# Mutating a minibinder against CheW

The target is the chemotaxis protein CheW from a Bdellovibrionales bacterium.

Target sequence: MGNKEKYICFKLGDELFASPLSKVVEIYQLQDLEPIKKGVSIFLGNFNAGALEIPLLDLAKIVGRKNKTTQHEESCIVIFDLSDGPWGALVENLEGIITFDSSDIQGYSEPDSPIYGKAMGVKNTYKLINPEKMVNKIDRLRWSSNKYQTAS

Starting binder: MSKKQLLIALLVVHFKKGIMSDEEAMDFAEWLMETKTNKEIKEIKEDDEAFNKALKEFREWKKQQ

The predicted pose of the binder on its target:
């Protein structure tokens, strides 16, 4: 068991972020979204991955950026395997897979944010996102209720 | 998706399976970048048989170096 771990690195706007690769299921091409009913601004909609209906999150909004996530040709969906199932997050650009040593990581937290630190790369610094913290308990329950009640 | 993003997506799927060392995975990705088209890389990402065939082809190529 080494002190090194792989991270998926991506952009939201002009800022760089990373999340543990162990939490990533797959990378999906952006596709047509089924809108959700009004009520939760961090949800962009849901999409189908095979037989599964997966919520898509506005990760830029979740991390407190003033501009919503821009959808463009390089945008893609990172599917995270969270404790209550798969959740998609829209990212603007994949930057790569980088291995960080624990010595490259400085822990800190931001209020009401999934950010738990930063990783110092060779040329860049990456804000670390804990995918389990992208959606709070209330919003998770709201999604579950909507999915249970909605037939289409 | 660009060729770079397709390669990243391919590596995400396969790093977790533990079938390659980090060094082999980087060499394989570089070989794919040099020898395959975007269409071929997309197929390799999406189809396990295509992936296994490409990996076998790469390993045979590497032995001849």
């Amino acid at each position: 068991m080494g002190n090194k771990e792989k991270y998926i690195c991506f952009k939201l706007g002009d800022e760089l972020f990373a999340s543990p690769l162990s939490k990533v299921v797959e990378i999906y091409q952006l596709q047509d979204l089924e809108p959700i009913k009004k009520g939760v601004s961090i949800f962009l909609g849901n999409f189908n991955a095979g037989a599964l209906e997966i919520p898509l999150l506005d990760l830029a909004k979740i991390v407190g950026r003033k501009n919503k996530t821009t959808q463009h040709e390089e945008s893609c969906i990172v599917i995270f395997d969270l404790s209550d199932g798969p959740w998609g997050a829209l990212v603007e650009n994949l930057e790569g897979i980088i291995t960080f040593d624990s010595s490259d990581i400085q822990g800190y937290s931001e209020p009401d944010s999934p950010i738990y630190g930063k990783a110092m790369g060779v040329k860049n610094t990456y804000k670390l996102i804990n995918p389990e913290k992208m959606v709070n308990k209330i919003d998770r329950l709201r999604w579950s209720s909507n999915k249970y009640q909605t037939a289409s | 998706m660009s060729k770079k993003q397709l390669l990243i997506a391919l590596l995400v799927v396969h790093f977790k399976k533990g079938i390659m060392s980090d060094e082999e995975a980087m060499d394989f990705a570089e070989w794919l970048m040099e020898t395959k088209t975007n269409k071929e890389i997309k197929e390799i990402k999406e189809d396990d048989e295509a992936f296994n065939k490409a990996l076998k082809e790469f390993r045979e190529w590497k032995k001849q170096q």

All structures here are computed rather than measured, as is every verdict on whether a mutation strengthens, weakens or maintains binding.

## Round 1

Asparagine in place of Ser2, lysine in place of Gln5, isoleucine in place of Ala9 and aspartate in place of Val13 are together disfavored by the calculation. In the starting binder, Gln5 hydrogen-bonds to CheW Glu74, Ala9 rests against CheW Ile27 and Val13 grazes CheW Glu26. Crowding at position 9 or charge repulsion at 13 could contribute, but the variant has no reliable pose to inspect.

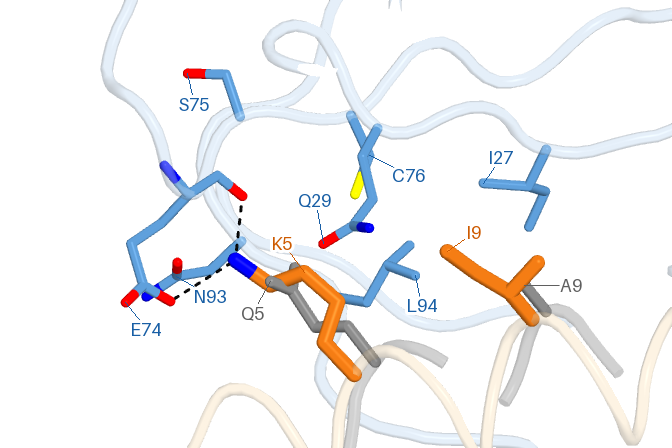
Lysine in place of Gln5 and isoleucine in place of Ala9 near CheW Ile27, Glu74 and Leu94, with old side chains gray, new ones orange and target residues blue. Throughout, dashed lines are the polar contacts of just the one model drawn; the text follows the consensus of the predictions, so the two can differ.

## Round 2

The calculation disfavors glutamate in place of Ser2. This loop serine lies at the edge of CheW Glu74, so a second carboxylate may be repelled, although the variant cannot be placed with confidence.

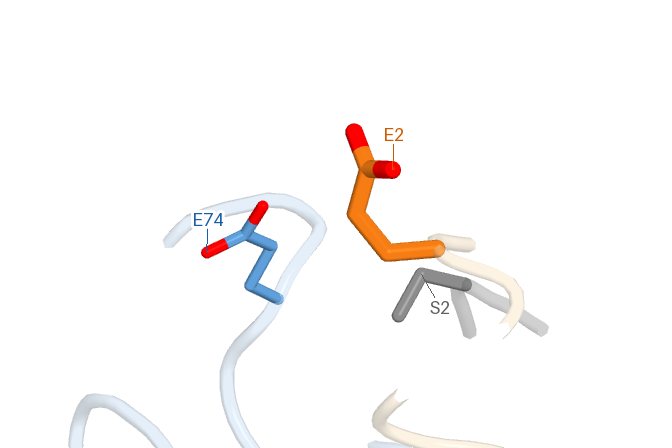
Glutamate in place of Ser2, with CheW Glu74.

## Round 3

Asparagine in place of Leu11 is disfavored, leaving the binding mode uncertain. The leucine, in helix 1, only brushes CheW Ile97. Asparagine is polar and a poor helix former, so the cost may lie partly in the binder's own fold.

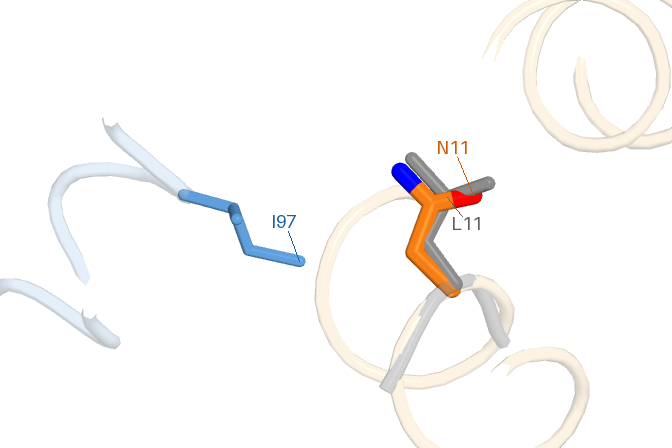
Asparagine in place of Leu11, with CheW Ile97.

## Round 4

With arginine in place of Lys45, the calculation is essentially indifferent, and lysine stays. This helix 3 position trades a salt bridge with CheW Glu26 for a hydrogen bond to the backbone of CheW Ile27, while the binder's Gln5 loses its bond to the target's Glu74 side chain. Gain and loss may roughly cancel.

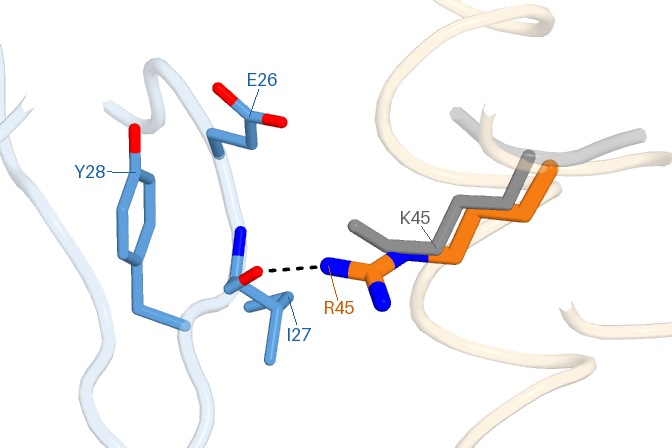
Arginine in place of Lys45, with CheW Glu26, Ile27 and Tyr28.

## Round 5

Proline in place of Asn38 leaves the prediction about level and is not kept. Neither residue makes lasting contact with the target from this site in helix 3.

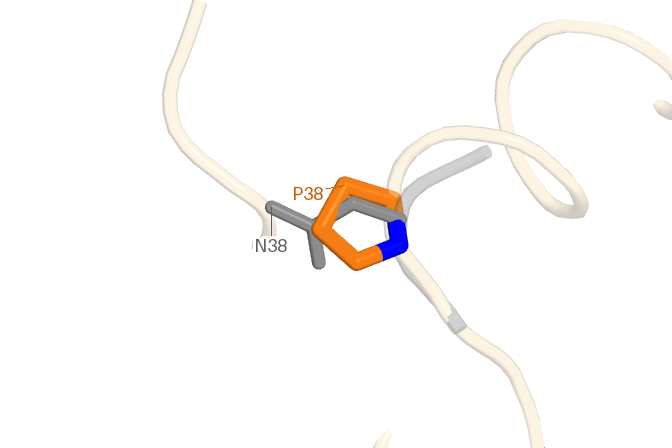
Proline in place of Asn38, with no target residue close enough to draw.

## Round 6

Arginine in place of Gln5 is disfavored. The glutamine bonds to both the backbone and side chain of CheW Glu74 and lies against CheW Leu94, whereas the arginine variant finds no dependable pose. Opposite charge is evidently not enough, perhaps because arginine is too long for the site.

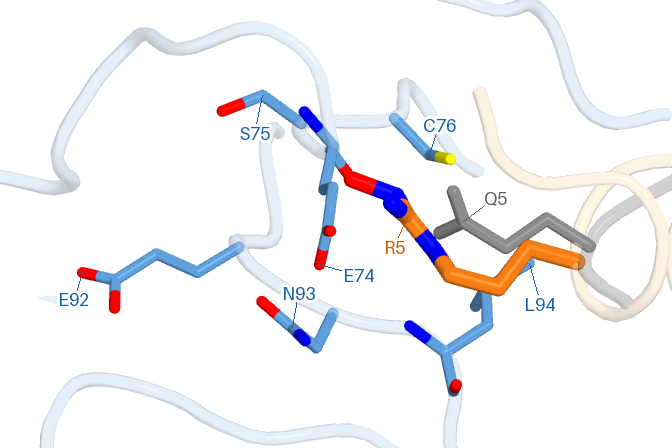
Arginine in place of Gln5, with CheW Glu74, Asn93 and Leu94.

## Round 7

The calculation strongly disfavors arginine in place of Ser2, leucine in place of Gln5, tryptophan in place of Lys16 and threonine in place of Asp22. No convincing complex emerges. Leucine cannot reproduce Gln5's hydrogen bonds, threonine cannot form Asp22's salt bridge with CheW Lys6, and Lys16's bond to the CheW Val24 backbone is at risk.

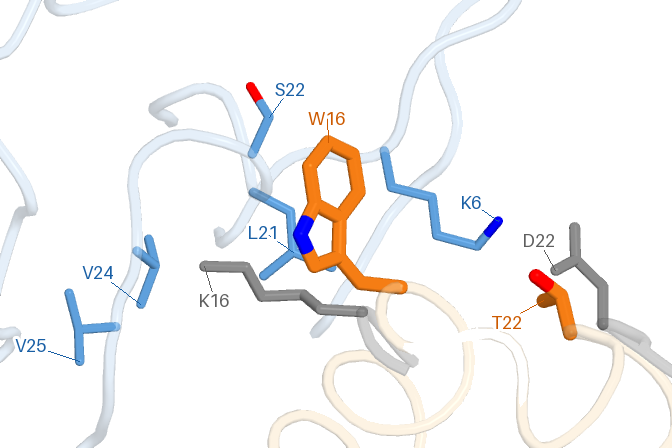
Tryptophan in place of Lys16 and threonine in place of Asp22, overlaid on the earlier pose near CheW Lys6 and Val24.

## Round 8

Alanine in place of Val12 with serine in place of Asn38 is favored, and this design becomes the current lead. Valine packed against CheW Leu21, Val24 and Ile27; alanine only skims the target's Leu21, Ile27 and Ile97, and position 38 remains out of contact. Elsewhere, the binder's Ile8 gains CheW Glu95, Lys42 forms a salt bridge with CheW Asp32, and Lys45 bonds to the CheW Ile27 backbone. A smaller residue 12 may let the binder settle closer, though neither mutation is tested alone.

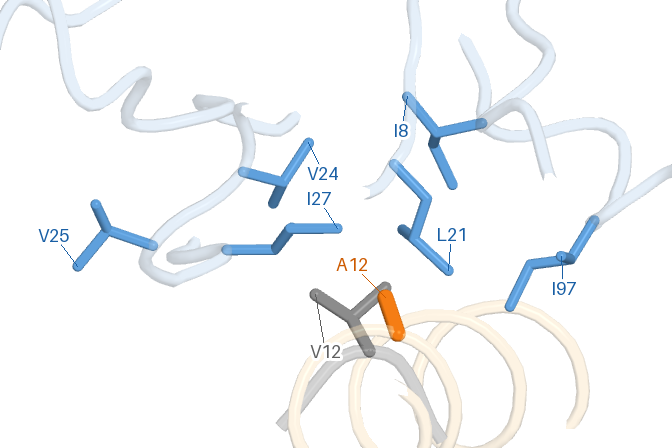
Alanine in place of Val12, with CheW Leu21, Val24, Ile27 and Ile97.

## Round 9

Lysine in place of Gln5, valine in place of Ile8, methionine in place of Phe15 and glutamate in place of Asp22 are heavily disfavored as a set. In the current lead, Ile8 covers the CheW strand from Leu94 to Ile97, and Phe15 meets CheW Lys6, Leu21 and Ile97. Reduced nonpolar packing is a possible cause, but the variant's pose is too uncertain to tell.

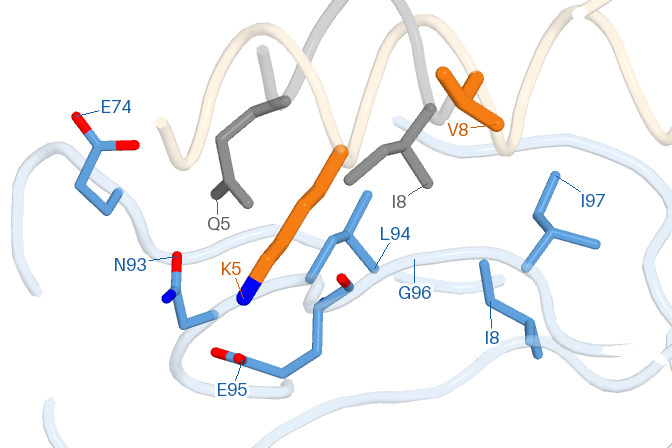
Lysine in place of Gln5 and valine in place of Ile8, overlaid on the earlier pose near CheW Glu74, Leu94 and Ile97.

## Round 10

Methionine in place of Phe15, arginine in place of Lys16, and prolines in place of Lys42 and Glu46 are sharply disfavored, with no trustworthy pose. Lys42's links to CheW Gln29 and Asp32 are forfeited, and the prolines probably disrupt helix 3. Any relief from removing Glu46, a like charge near the target's Asp32, is outweighed.

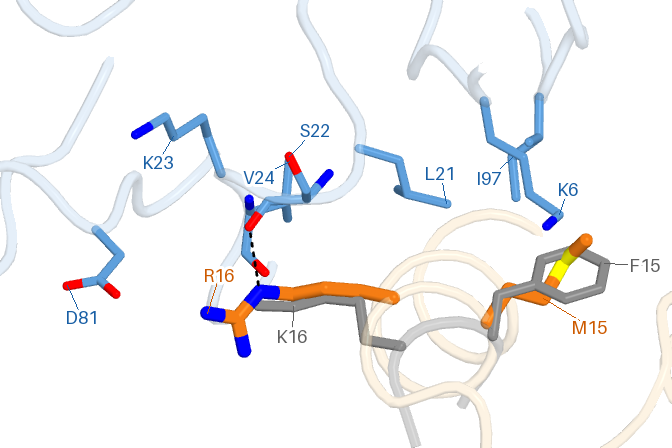
Arginine in place of Lys16 and methionine in place of Phe15, with CheW Lys6, Leu21, Val24 and Ile97.

## Round 11

The calculation favors leucine in place of Met20, which joins the current lead. Neither side chain steadily touches CheW from this loop, so contacts do not explain the gain.

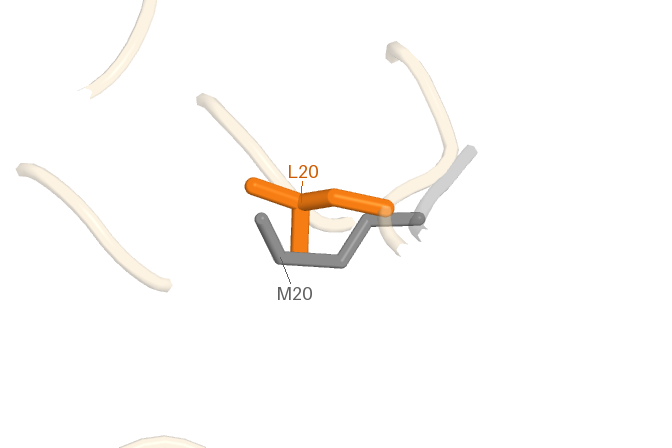
Leucine in place of Met20, with no target residue close enough to draw.

## Round 12

Alanine in place of Val13 is strongly disfavored. In the current lead the valine packs against CheW Glu26, which alanine fails to reach. Even an acidic residue offers methylene groups for nonpolar contact, and covering them appears to matter.

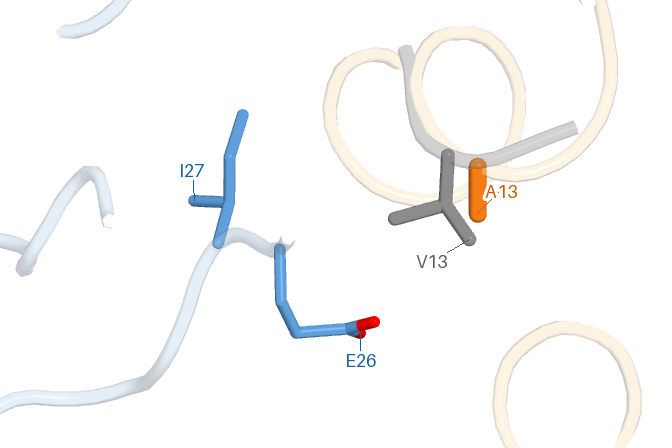
Alanine in place of Val13, with CheW Glu26 and Ile27.

## Round 13

Glutamate in place of Ala9 is disfavored by a wide margin, and the pose becomes unreliable. Alanine's methyl group sits against CheW Ile27, a nonpolar surface that probably accommodates a larger, charged group poorly.

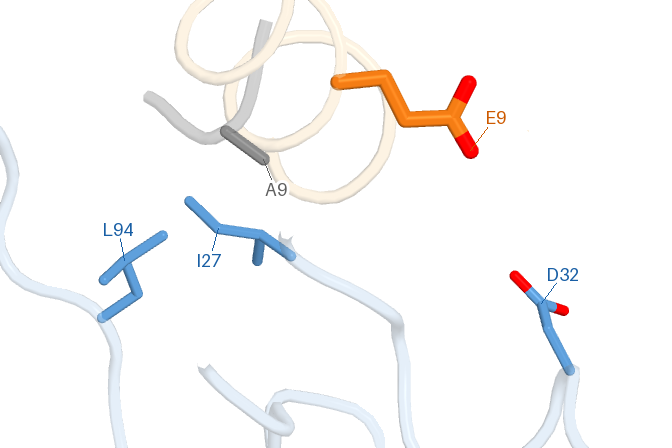
Glutamate in place of Ala9, with CheW Ile27, Asp32 and Leu94.

## Round 14

Serine in place of Gln5, leucine in place of Phe15, glutamate in place of Met26 and lysine in place of Glu49 are favored, and all enter the current lead. Gln5 had shifted to bond with CheW Asn93 while touching Leu94; serine bonds to CheW Glu74 instead. Leu15 keeps contact with CheW Lys6 but gives up the target's Leu21 and Ile97. Meanwhile the binder's Ala12 packs onto CheW Ile97, and Lys16 onto CheW Leu21 and Ser22. Binder positions 26 and 49 make no steady target contact. Helix 1 may fit better with smaller side chains, but credit belongs to the set.

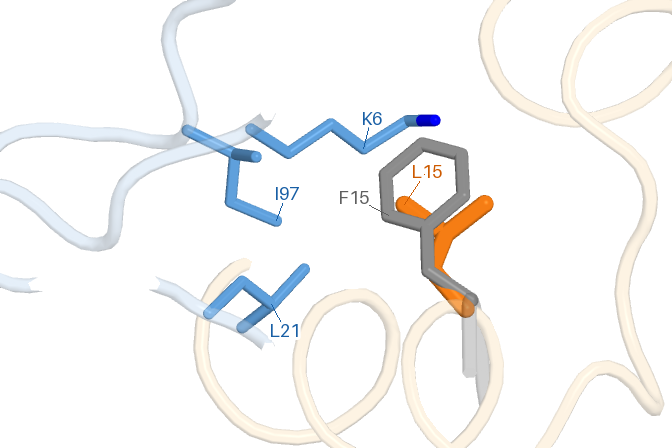
Leucine in place of Phe15, with CheW Lys6, Leu21 and Ile97.

## Round 15

The calculation weighs heavily against isoleucine in place of Lys45. Lysine supplies a salt bridge to CheW Glu26 and a hydrogen bond to the CheW Ile27 backbone; isoleucine merely grazes both residues. Losing these polar links likely outweighs a new contact between the binder's Met1 and CheW Glu74.

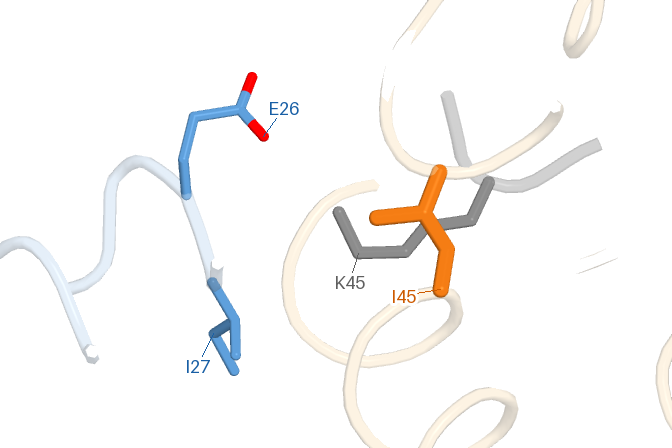
Isoleucine in place of Lys45, with CheW Glu26 and Ile27.

## Round 16

Glycine in place of Ser2 with arginine in place of Lys45 is strongly disfavored. Arginine preserves lysine's interactions, but the binder's bonds to CheW Glu74 from the Ser2 backbone and from Ser5 disappear, as does Lys16's packing against CheW Val24. Flexible glycine may loosen the amino terminus, though arginine was neutral only in an earlier design and cannot be cleared.

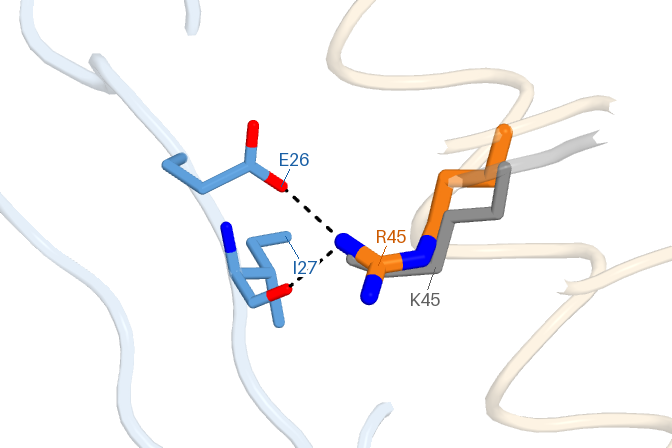
Arginine in place of Lys45, with CheW Glu26 and Ile27.

## Round 17

Leucine in place of both Ile8 and Asp22, arginine in place of Lys45 and phenylalanine in place of Glu46 are greatly disfavored. Positions 8 and 45 keep their partners, Phe46 brushes CheW Glu26, and Leu15 gains CheW Ile97. The clearest loss is Asp22's salt bridge with CheW Lys6, a plausible but unisolated cause.

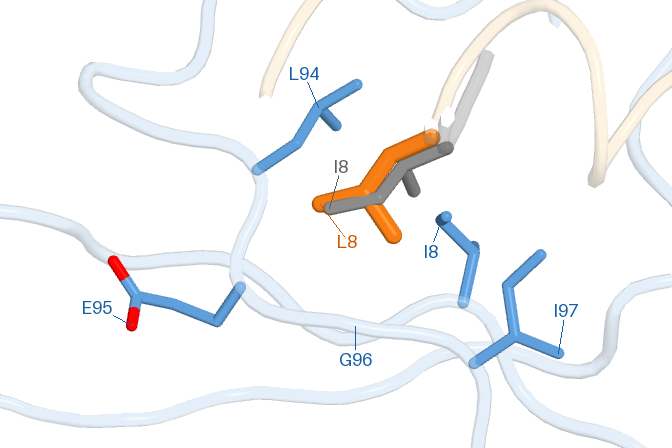
Leucine in place of Ile8, with CheW Leu94, Glu95, Gly96 and Ile97.

## Round 18

The calculation strongly disfavors glycine in place of Leu11 with glutamine in place of Leu15, and yields no credible pose. The leucines lie beside CheW Ile97 and Lys6, respectively. Replacing both removes nonpolar surface, and glycine may destabilize helix 1.

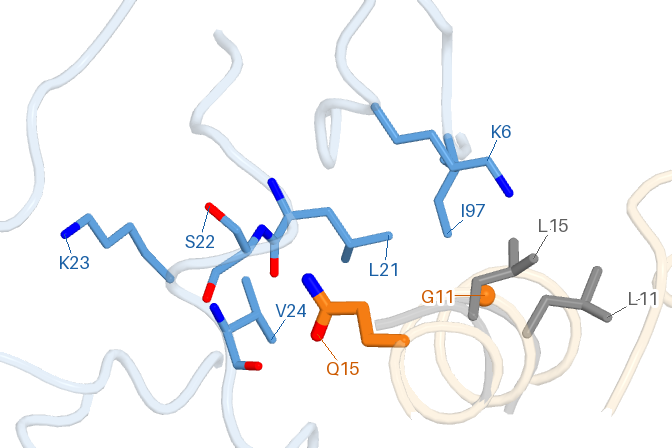
Glutamine in place of Leu15 and glycine in place of Leu11, with CheW Lys6, Leu21 and Ile97.

## What CheW wants from a binder

The best design comes from round 14 and carries Ser5, Ala12, Leu15, Leu20, Glu26, Ser38 and Lys49. The calculation favors it greatly over the start and models its interface confidently.

Final binder: MSKKSLLIALLAVHLKKGILSDEEAEDFAEWLMETKTSKEIKEIKEDDKAFNKALKEFREWKKQQ

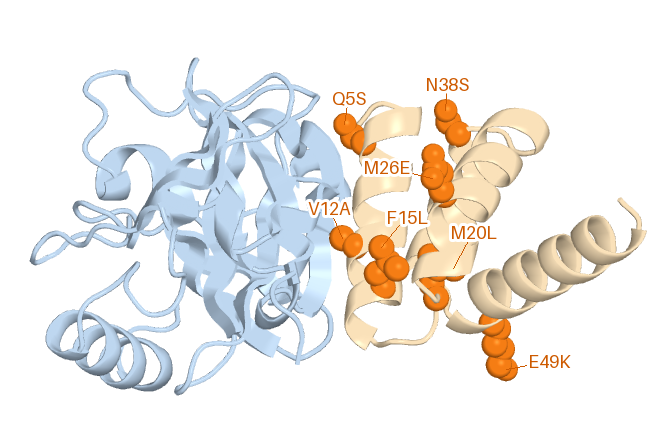
The final complex, with CheW pale blue, the binder pale orange and side chains that differ from the start as orange spheres.

The predictions favor a nonpolar face on helix 1: Ile8 along CheW Leu94 to Gly96, small alanines at 9 and 12 against CheW Ile27 and Ile97, valine's bulk at 13 against CheW Glu26, and leucines at 11 and 15.

Around that face they favor polar anchors. The binder's Ser2 and Ser5 bond to CheW Glu74, and Lys16 to the CheW Val24 backbone. Binder Asp22, Lys42 and Lys45 pair with the target's Lys6, Asp32 and Glu26, respectively. Support is firmest for Ala9, Leu11, Val13 and a basic residue at 45, each probed alone; Ser5, Ala12 and Leu15 arrived with other mutations.

The calculation argues against glutamate at binder positions 2 or 9, arginine at 5, asparagine at 11, alanine at 13 and isoleucine at 45. Combinations that remove the Asp22 salt bridge, or put glycine or proline among the contacting helical positions, are also disfavored.